Mutations at a nanobody interface with a universal stress protein

The target is the universal stress protein from Thiothrix, or possibly one domain of it.

Target sequence: MYRYQHLLAPIDFSNSSINVVQRARELAEMYDARLTLLHVLEDVPLGIEPFGESTSLMLNEELRNQQRENAEKQMQSLIQQLNLPLSVEPAIKEGFATDTILEFAQHKNIDLIVIAHSGKKGFLGFLGSTANAVVKATQCDVLVMRDHVA
Starting nanobody, with both chains numbered sequentially as shown: QVQLVESGGGLVQAGGSLRLSCAASGRTLRDYSMGWFRQAPGKEREIVGAIIGGTTITYYADSVRGRVTISRDYAQNTVYLQMNSLKPEDTAVYYCAALRDGPNSFLSPSGDYDYWGQGTQVTVSS

Folding the sequences together gives this model.
Amino acid sequence: MYRYQHLLAPIDFSNSSINVVQRARELAEMYDARLTLLHVLEDVPLGIEPFGESTSLMLNEELRNQQRENAEKQMQSLIQQLNLPLSVEPAIKEGFATDTILEFAQHKNIDLIVIAHSGKKGFLGFLGSTANAVVKATQCDVLVMRDHVA
Amino acid sequence: QVQLVESGGGLVQAGGSLRLSCAASGRTLRDYSMGWFRQAPGKEREIVGAIIGGTTITYYADSVRGRVTISRDYAQNTVYLQMNSLKPEDTAVYYCAALRDGPNSFLSPSGDYDYWGQGTQVTVSS
Repeated sequence: MYRYQHLLAPIDFSNSSINVVQRARELAEMYDARLTLLHVLEDVPLGIEPFGESTSLMLNEELRNQQRENAEKQMQSLIQQLNLPLSVEPAIKEGFATDTILEFAQHKNIDLIVIAHSGKKGFLGFLGSTANAVVKATQCDVLVMRDHVA
Repeated sequence: QVQLVESGGGLVQAGGSLRLSCAASGRTLRDYSMGWFRQAPGKEREIVGAIIGGTTITYYADSVRGRVTISRDYAQNTVYLQMNSLKPEDTAVYYCAALRDGPNSFLSPSGDYDYWGQGTQVTVSS
């Protein structure tokens, strides 16, 4: 009986994302499993202030639309760069990274998360805050990829 | 319940262009991934391309890459397939299909989608 049926690779479009996607793709092919690439547009703190609320919402909406468009272009570029097949499904969601990853994994019945040890912010050998939180909270298996310099 | 109606098919000369439309009713297409498929006489139905739900991200079959573009208009609840440099081999009935986001939903080149249109005929003369 095959172990994994649907893998999830959260990505932030850093250099480590390429390695994460390639590893997750290899694993998905081994298990004949589906693979989803998830990018989370981090939740910009919505400063909902009493007097600027409607104006702030309009400005935040335009900025969020631009962030989404940029993320979609980066995802499309990644798909083209790696020649990903249709069986690799992209997803772009808004929210806090950890919560969104966990909610998505539960909603899509993800059984393996392949996640980078550290993201764009980089950590001196420490597990990144998102990867650490996902490992602690998720109920599915997690593979944490280290980014090693040869 | 989602109903899909394709339109825009017809007869076109080789090298020409054609834009197909897939109008949806019943529900908004915002959270649906949409596929365009075609079936020539005596052949299996094949994917032409797809657009990922809630995004502008697209995939295209190798046989049509560079000649087709899929786009979506949420205000009209419609998905388009723009086809250029048409060849006689593009002659087929073209279908749009919708896949609802769900726990067991996944894009498939084989066409296991929740809703299908009735199809529109495209004929490319030599």

Every structure and every effect described here was computed by a model; none has been tested in the laboratory.

The first candidate carried two mutations, tyrosine 59 to histidine in CDR2 and serine 105 to phenylalanine in CDR3. Next to the baseline, which was the starting nanobody, this double variant was predicted to bind the target worse. Tyr59 had packed on Ile79, Pro85, Leu86 and Pro90 of the target and hydrogen-bonded to the backbone of Val88. His59 kept only Ile79 and Leu86 as packing partners, though it hydrogen-bonded to the backbone of Leu84, Pro85 and Val88. Phe105 made only slight contact with Pro90 and Ala91, and the backbone hydrogen bonds from residue 105 to Arg34 and Lys108 were gone. The binder also shifted on the target. The lost packing may have contributed, but the two mutations cannot be separated. The baseline stayed as it was.

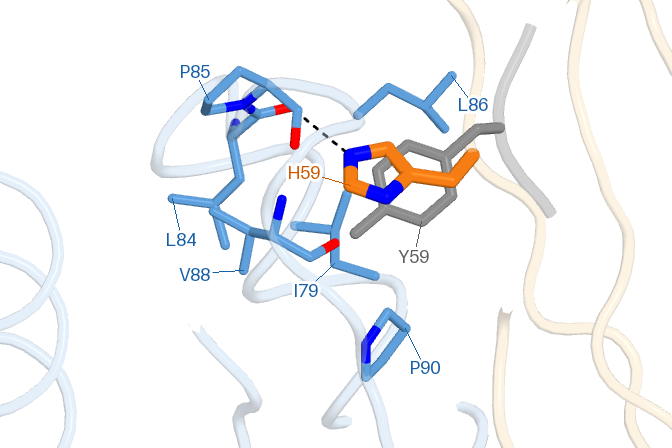
Tyrosine 59 to histidine, with the old side chain in gray, the new one in orange and target residues Ile79, Leu84, Pro85, Leu86, Val88 and Pro90 in blue. Each close-up shows one of several predicted models, with close polar atoms joined by dashes; a bond that most other predictions lack is treated as absent in the text.

The second candidate changed alanine 50 to phenylalanine, at the start of CDR2. The mutation was predicted to leave the nanobody a far weaker binder. Ala50 had no steady contact with the target, so no existing interaction was plainly at stake. The model did not settle on a reliable placement for the variant, and its new contacts cannot be read. One possibility is that the large aromatic ring did not fit this version of the interface. The mutation was not kept.

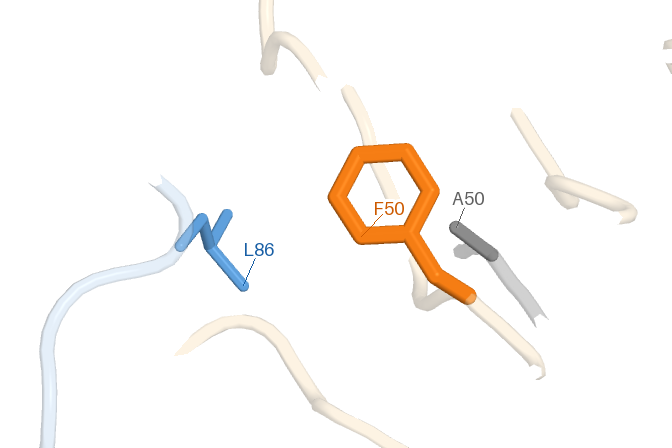
Alanine 50 to phenylalanine, shown with target residue Leu86.

Next came a pair in CDR3, phenylalanine 106 to glutamate and proline 109 to leucine. Introduced into the binder together, they gave a predicted affinity that was severely compromised. In the baseline, Phe106 packed on the target's Arg34 and Pro109 on its Leu86. No dependable pose emerged for the double variant, so the contacts do not explain the loss or show which mutation mattered more. The baseline again stood.

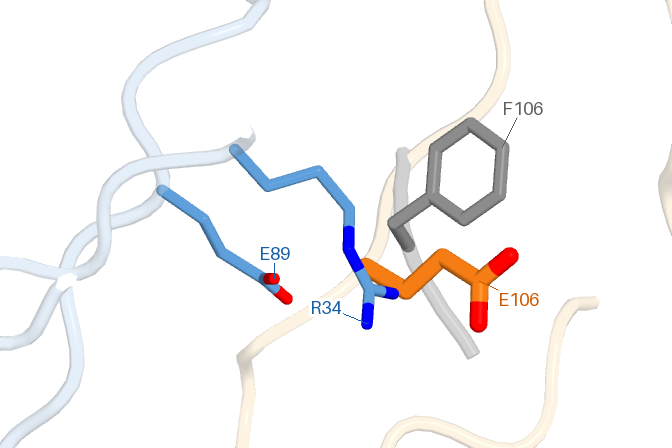
Phenylalanine 106 to glutamate, laid onto the earlier design's pose, with target residues Arg34 and Glu89.

Now, when it came to serine 108 to isoleucine, also in CDR3, predicted binding to the target got much worse. Ser108 had only grazed Leu86. Isoleucine is bulkier and nonpolar, and it may have disturbed a place where a small side chain was tolerated, but the modelled pose was too uncertain to confirm this. Serine was retained.

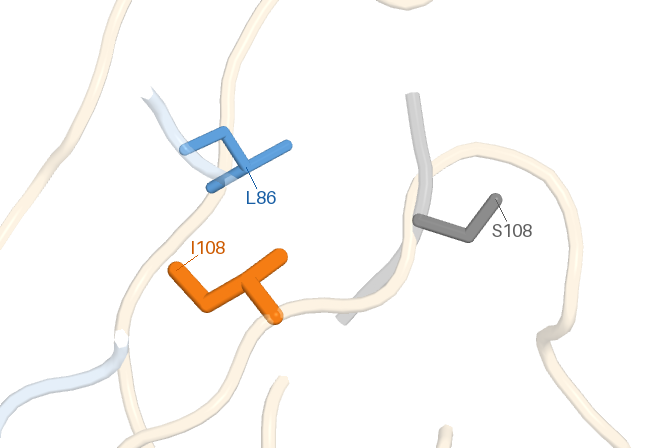
Serine 108 to isoleucine, laid onto the earlier design's pose, with target residue Leu86.

The next candidate replaced threonine 56 with isoleucine in CDR2. Next to the baseline, this variant was predicted to bind the target worse. Thr56 had hydrogen-bonded to the target's Glu72 through its backbone and through a further hydrogen bond. Ile56 packed on Glu72 and Lys73 instead, and both hydrogen bonds disappeared. Elsewhere, Phe106 gained packing on Glu89, while Ser105 lost its backbone hydrogen bond to Arg34. A likely reason for the result is that a nonpolar side chain is a poor partner for a charged glutamate. The threonine stayed.

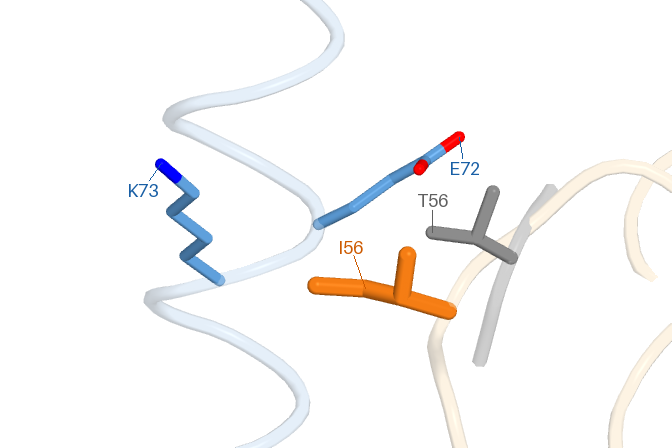
Threonine 56 to isoleucine, shown with target residues Glu72 and Lys73.

A further pair combined tyrosine 59 to asparagine in CDR2 with phenylalanine 106 to valine in CDR3. Together they were predicted to leave the nanobody a stronger binder. Asn59 gave up the packing on Pro85 and Pro90 but kept Ile79 and Leu86, and it hydrogen-bonded to the backbone of Leu84 and Pro85. Val106 packed on Glu89 rather than Arg34. The binder shifted, and its Arg65 gained a hydrogen bond to Asn83, while contacts from Gly102, Pro103 and Ser105 to His107, Lys108 and Arg34 were lost. The gain may reflect a better match between a small polar side chain and the exposed loop backbone, but this candidate does not divide the credit. Both mutations were carried forward into a new baseline.

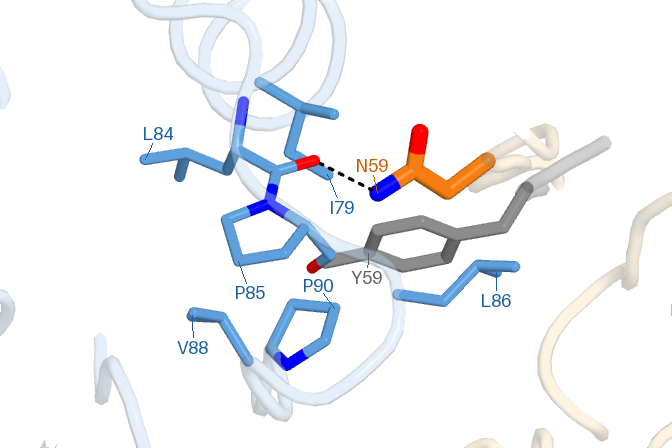
Tyrosine 59 to asparagine, shown with target residues Ile79, Leu84, Pro85, Leu86, Val88 and Pro90.

Against that baseline, asparagine 59 was changed back to tyrosine, with Val106 left in place. Introduced into the binder, this mutation gave a predicted affinity that was severely compromised. Tyr59 recovered its packing on Pro85 and Pro90 and its hydrogen bond to the backbone of Val88. Gly102 and Ser105 also regained backbone hydrogen bonds, to Lys108 and Arg34, while Ile57 lost its packing on Glu72. Regained contacts would not suggest so large a loss, so the contacts leave it largely unexplained. The comparison does isolate position 59: beside Val106, asparagine was favored over tyrosine. Asn59 remained.

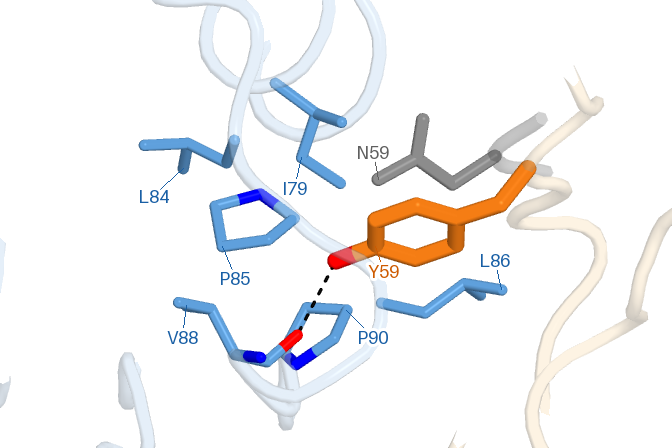
Asparagine 59 to tyrosine, shown with target residues Ile79, Leu84, Pro85, Leu86, Val88 and Pro90.

Now, when it came to asparagine 104 to isoleucine in CDR3, predicted binding to the target stayed about where it was. Asn104 had only brushed Lys93, and Ile104 only brushed Lys108. With so little contact before or after, there was probably little to gain or lose. The baseline kept its asparagine.

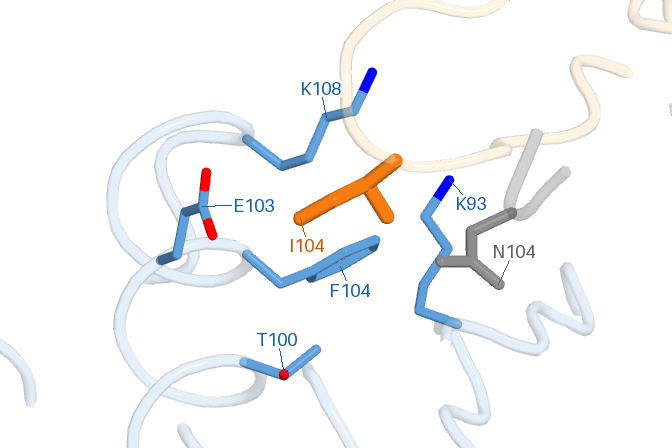
Asparagine 104 to isoleucine, with the old binder laid onto the new pose and target residues Lys93, Thr100, Glu103, Phe104 and Lys108.

Valine 106 was then changed to glutamate. Next to the baseline, this variant was predicted to bind the target about equally well. Val106 had packed on Glu89. Glu106 still did so and formed a salt bridge with Arg34, but it also placed a negative charge close to that of Glu89. The attraction and the repulsion may roughly have cancelled. Valine was kept.

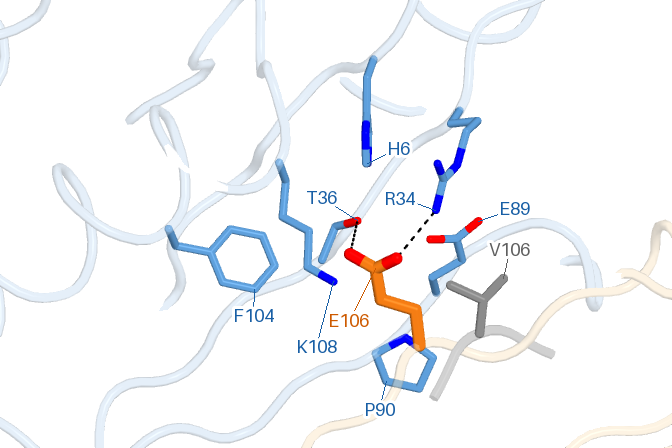
Valine 106 to glutamate, shown with target residues His6, Arg34, Thr36, Glu89, Pro90, Phe104 and Lys108.

The following candidate changed isoleucine 57 to asparagine in CDR2. The mutation was predicted to leave the nanobody a far weaker binder. Ile57 had packed on Glu72, Met75 and Pro90. Asparagine is polar and offers less nonpolar surface to Met75 and Pro90, which may account for the loss, although no trustworthy pose was available to show it. Isoleucine stayed in the baseline.

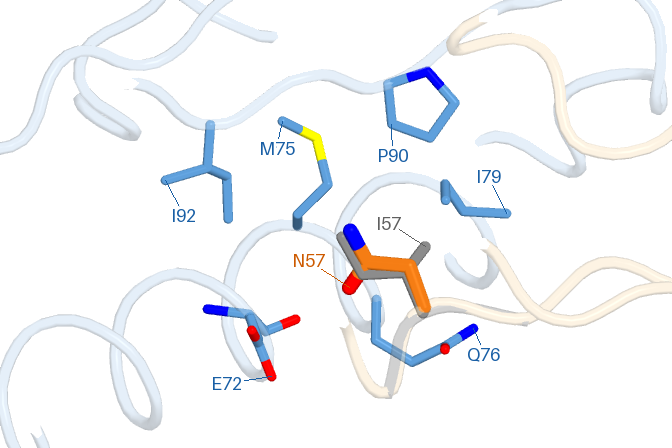
Isoleucine 57 to asparagine, laid onto the earlier design's pose, with target residues Glu72, Met75, Gln76, Ile79, Pro90 and Ile92.

Alanine 50 to phenylalanine was then introduced again, this time beside Asn59 and Val106. Introduced into this binder, it gave a predicted affinity that was improved. Phe50 packed on Leu86 and Pro90, where Ala50 had made no steady contact. Asp101 gained a salt bridge with Lys93, Gly102 a backbone hydrogen bond to Lys108, and Val106 packing on Arg34. An aromatic ring suits a nonpolar patch, and the changed surroundings may have made room for it. Phe50 was carried forward.

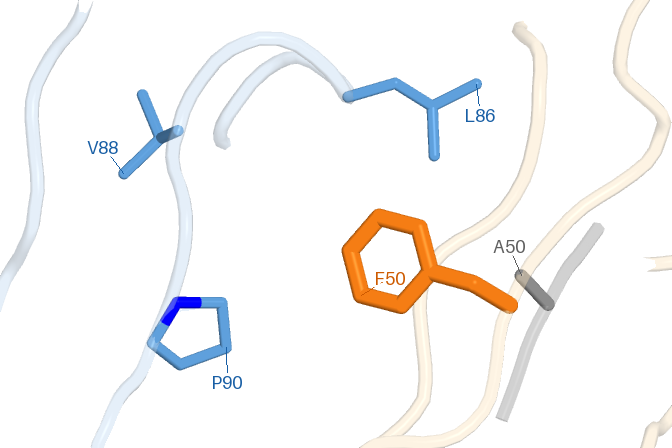
Alanine 50 to phenylalanine, shown with target residues Leu86, Val88 and Pro90.

Two mutations came next, phenylalanine 50 to leucine and leucine 107 to serine, the latter in CDR3. Now, when it came to this pair, predicted binding to the target stayed about where it was. Leu50 kept the packing on Leu86 but not on Pro90. Leu107 had packed on Glu89, whereas Ser107 only skimmed Leu86, Ser87 and Glu89. Ser105 gained a hydrogen bond to Glu89, while Pro109 lost its packing on Leu86. Gains and losses may have balanced, but neither mutation can be judged alone. The baseline was unchanged.

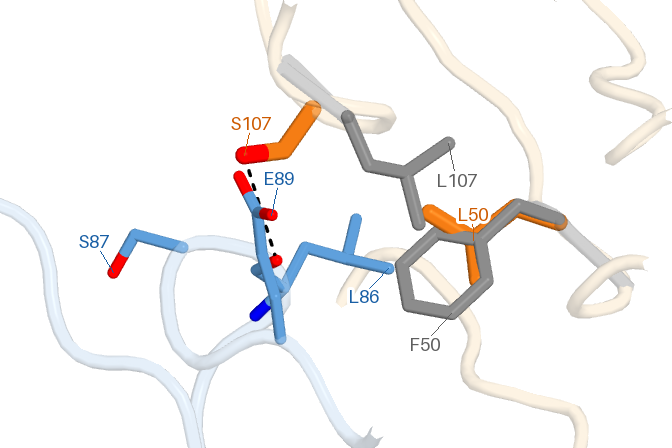
Phenylalanine 50 to leucine and leucine 107 to serine, with the old binder laid onto the new pose and target residues Leu86, Ser87 and Glu89.

The next candidate combined threonine 55 to lysine in CDR2 with valine 106 to threonine in CDR3. Next to the baseline, this double variant was predicted to bind the target far worse. Thr55 had packed on Glu72, but Lys55 made only marginal contact with it, despite the opposite charge. Val106 had packed on Arg34, while Thr106 touched Glu89, Ala91 and Lys108 only lightly. Weaker packing at both positions may have contributed, in unknown proportions. Neither mutation was kept.

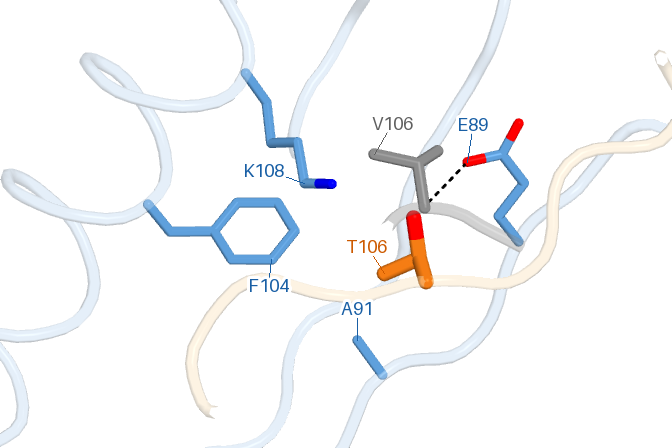
Valine 106 to threonine, with the old binder laid onto the new pose and target residues Glu89, Ala91, Phe104 and Lys108.

Serine 105 to lysine followed in CDR3. The mutation was predicted to leave the nanobody a stronger binder. Ser105 had hydrogen-bonded to Lys108, and Lys105 did so through its backbone. Val106 additionally packed on His6. No contact was seen for the new lysine side chain itself, and its positive charge near Lys108 would not obviously help, so the contacts do not clearly explain the gain. Lys105 was carried forward.

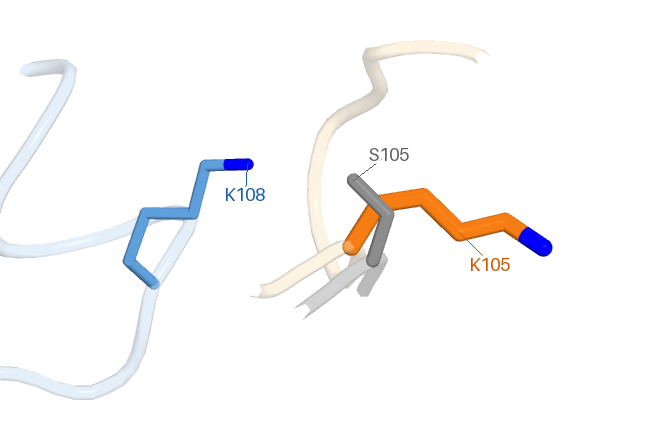
Serine 105 to lysine, shown with target residue Lys108.

Threonine 55 to isoleucine was tried on that baseline. Introduced into the binder, it gave a predicted affinity that was severely compromised. Ile55 packed on Ile92 instead of Glu72. Thr56 lost a hydrogen bond to Glu72, and Asp101 lost its salt bridges with Lys93 and Lys108. The nonpolar side chain probably suited the surroundings of Glu72 poorly, and the lost polar contacts fit the decline. Threonine was retained.

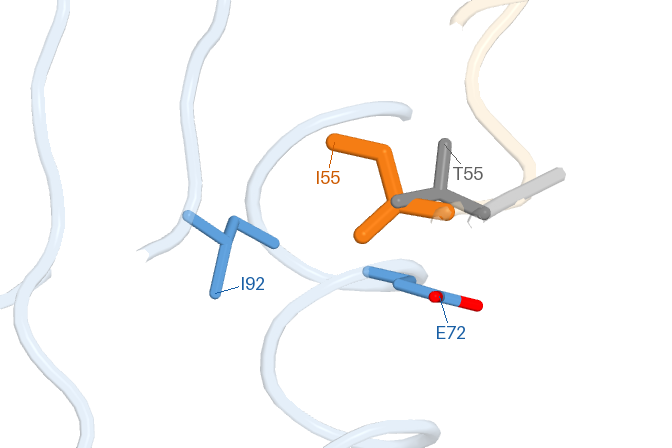
Threonine 55 to isoleucine, shown with target residues Glu72 and Ile92.

The best design was therefore the baseline carrying Phe50, Asn59, Lys105 and Val106, predicted to bind far better than the starting nanobody.

Sequence of the best design: QVQLVESGGGLVQAGGSLRLSCAASGRTLRDYSMGWFRQAPGKEREIVGFIIGGTTITNYADSVRGRVTISRDYAQNTVYLQMNSLKPEDTAVYYCAALRDGPNKVLSPSGDYDYWGQGTQVTVSS

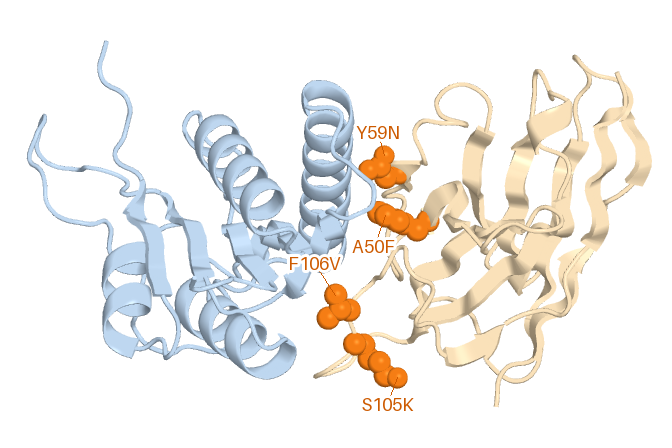
The whole complex of the best design, with the target in pale blue, the binder in pale orange and the side chains that differ from the start as orange spheres.

For this target, the predictions favor a CDR2 that is nonpolar where it meets Met75, Leu86 and Pro90, and polar where it meets Glu72 and the loop at Leu84. Ile57 serves the first need, and asparagine there was predicted to be very costly. Phe50 also serves it, but only once residues 59 and 106 had changed; leucine at 50 was seen only alongside another mutation. Near Glu72, threonine is favored at both 55 and 56, and isoleucine is best avoided at either. At 59, asparagine is favored over tyrosine when Val106 is present.

In CDR3, Asp101 pairs with Lys93 and Lys108, so a negative charge there looks worth keeping, though no mutation tested it directly. Position 105 favored lysine over serine, for reasons the contacts leave open. Position 106 accepted valine or glutamate about equally, while threonine appeared only in a poor pair. Position 104 seems tolerant, whereas isoleucine at 108 is best avoided. The two outcomes for Phe50 carry a broader lesson: a mutation's predicted value depends on the residues around it, so one rejected early may merit another trial after the interface has changed.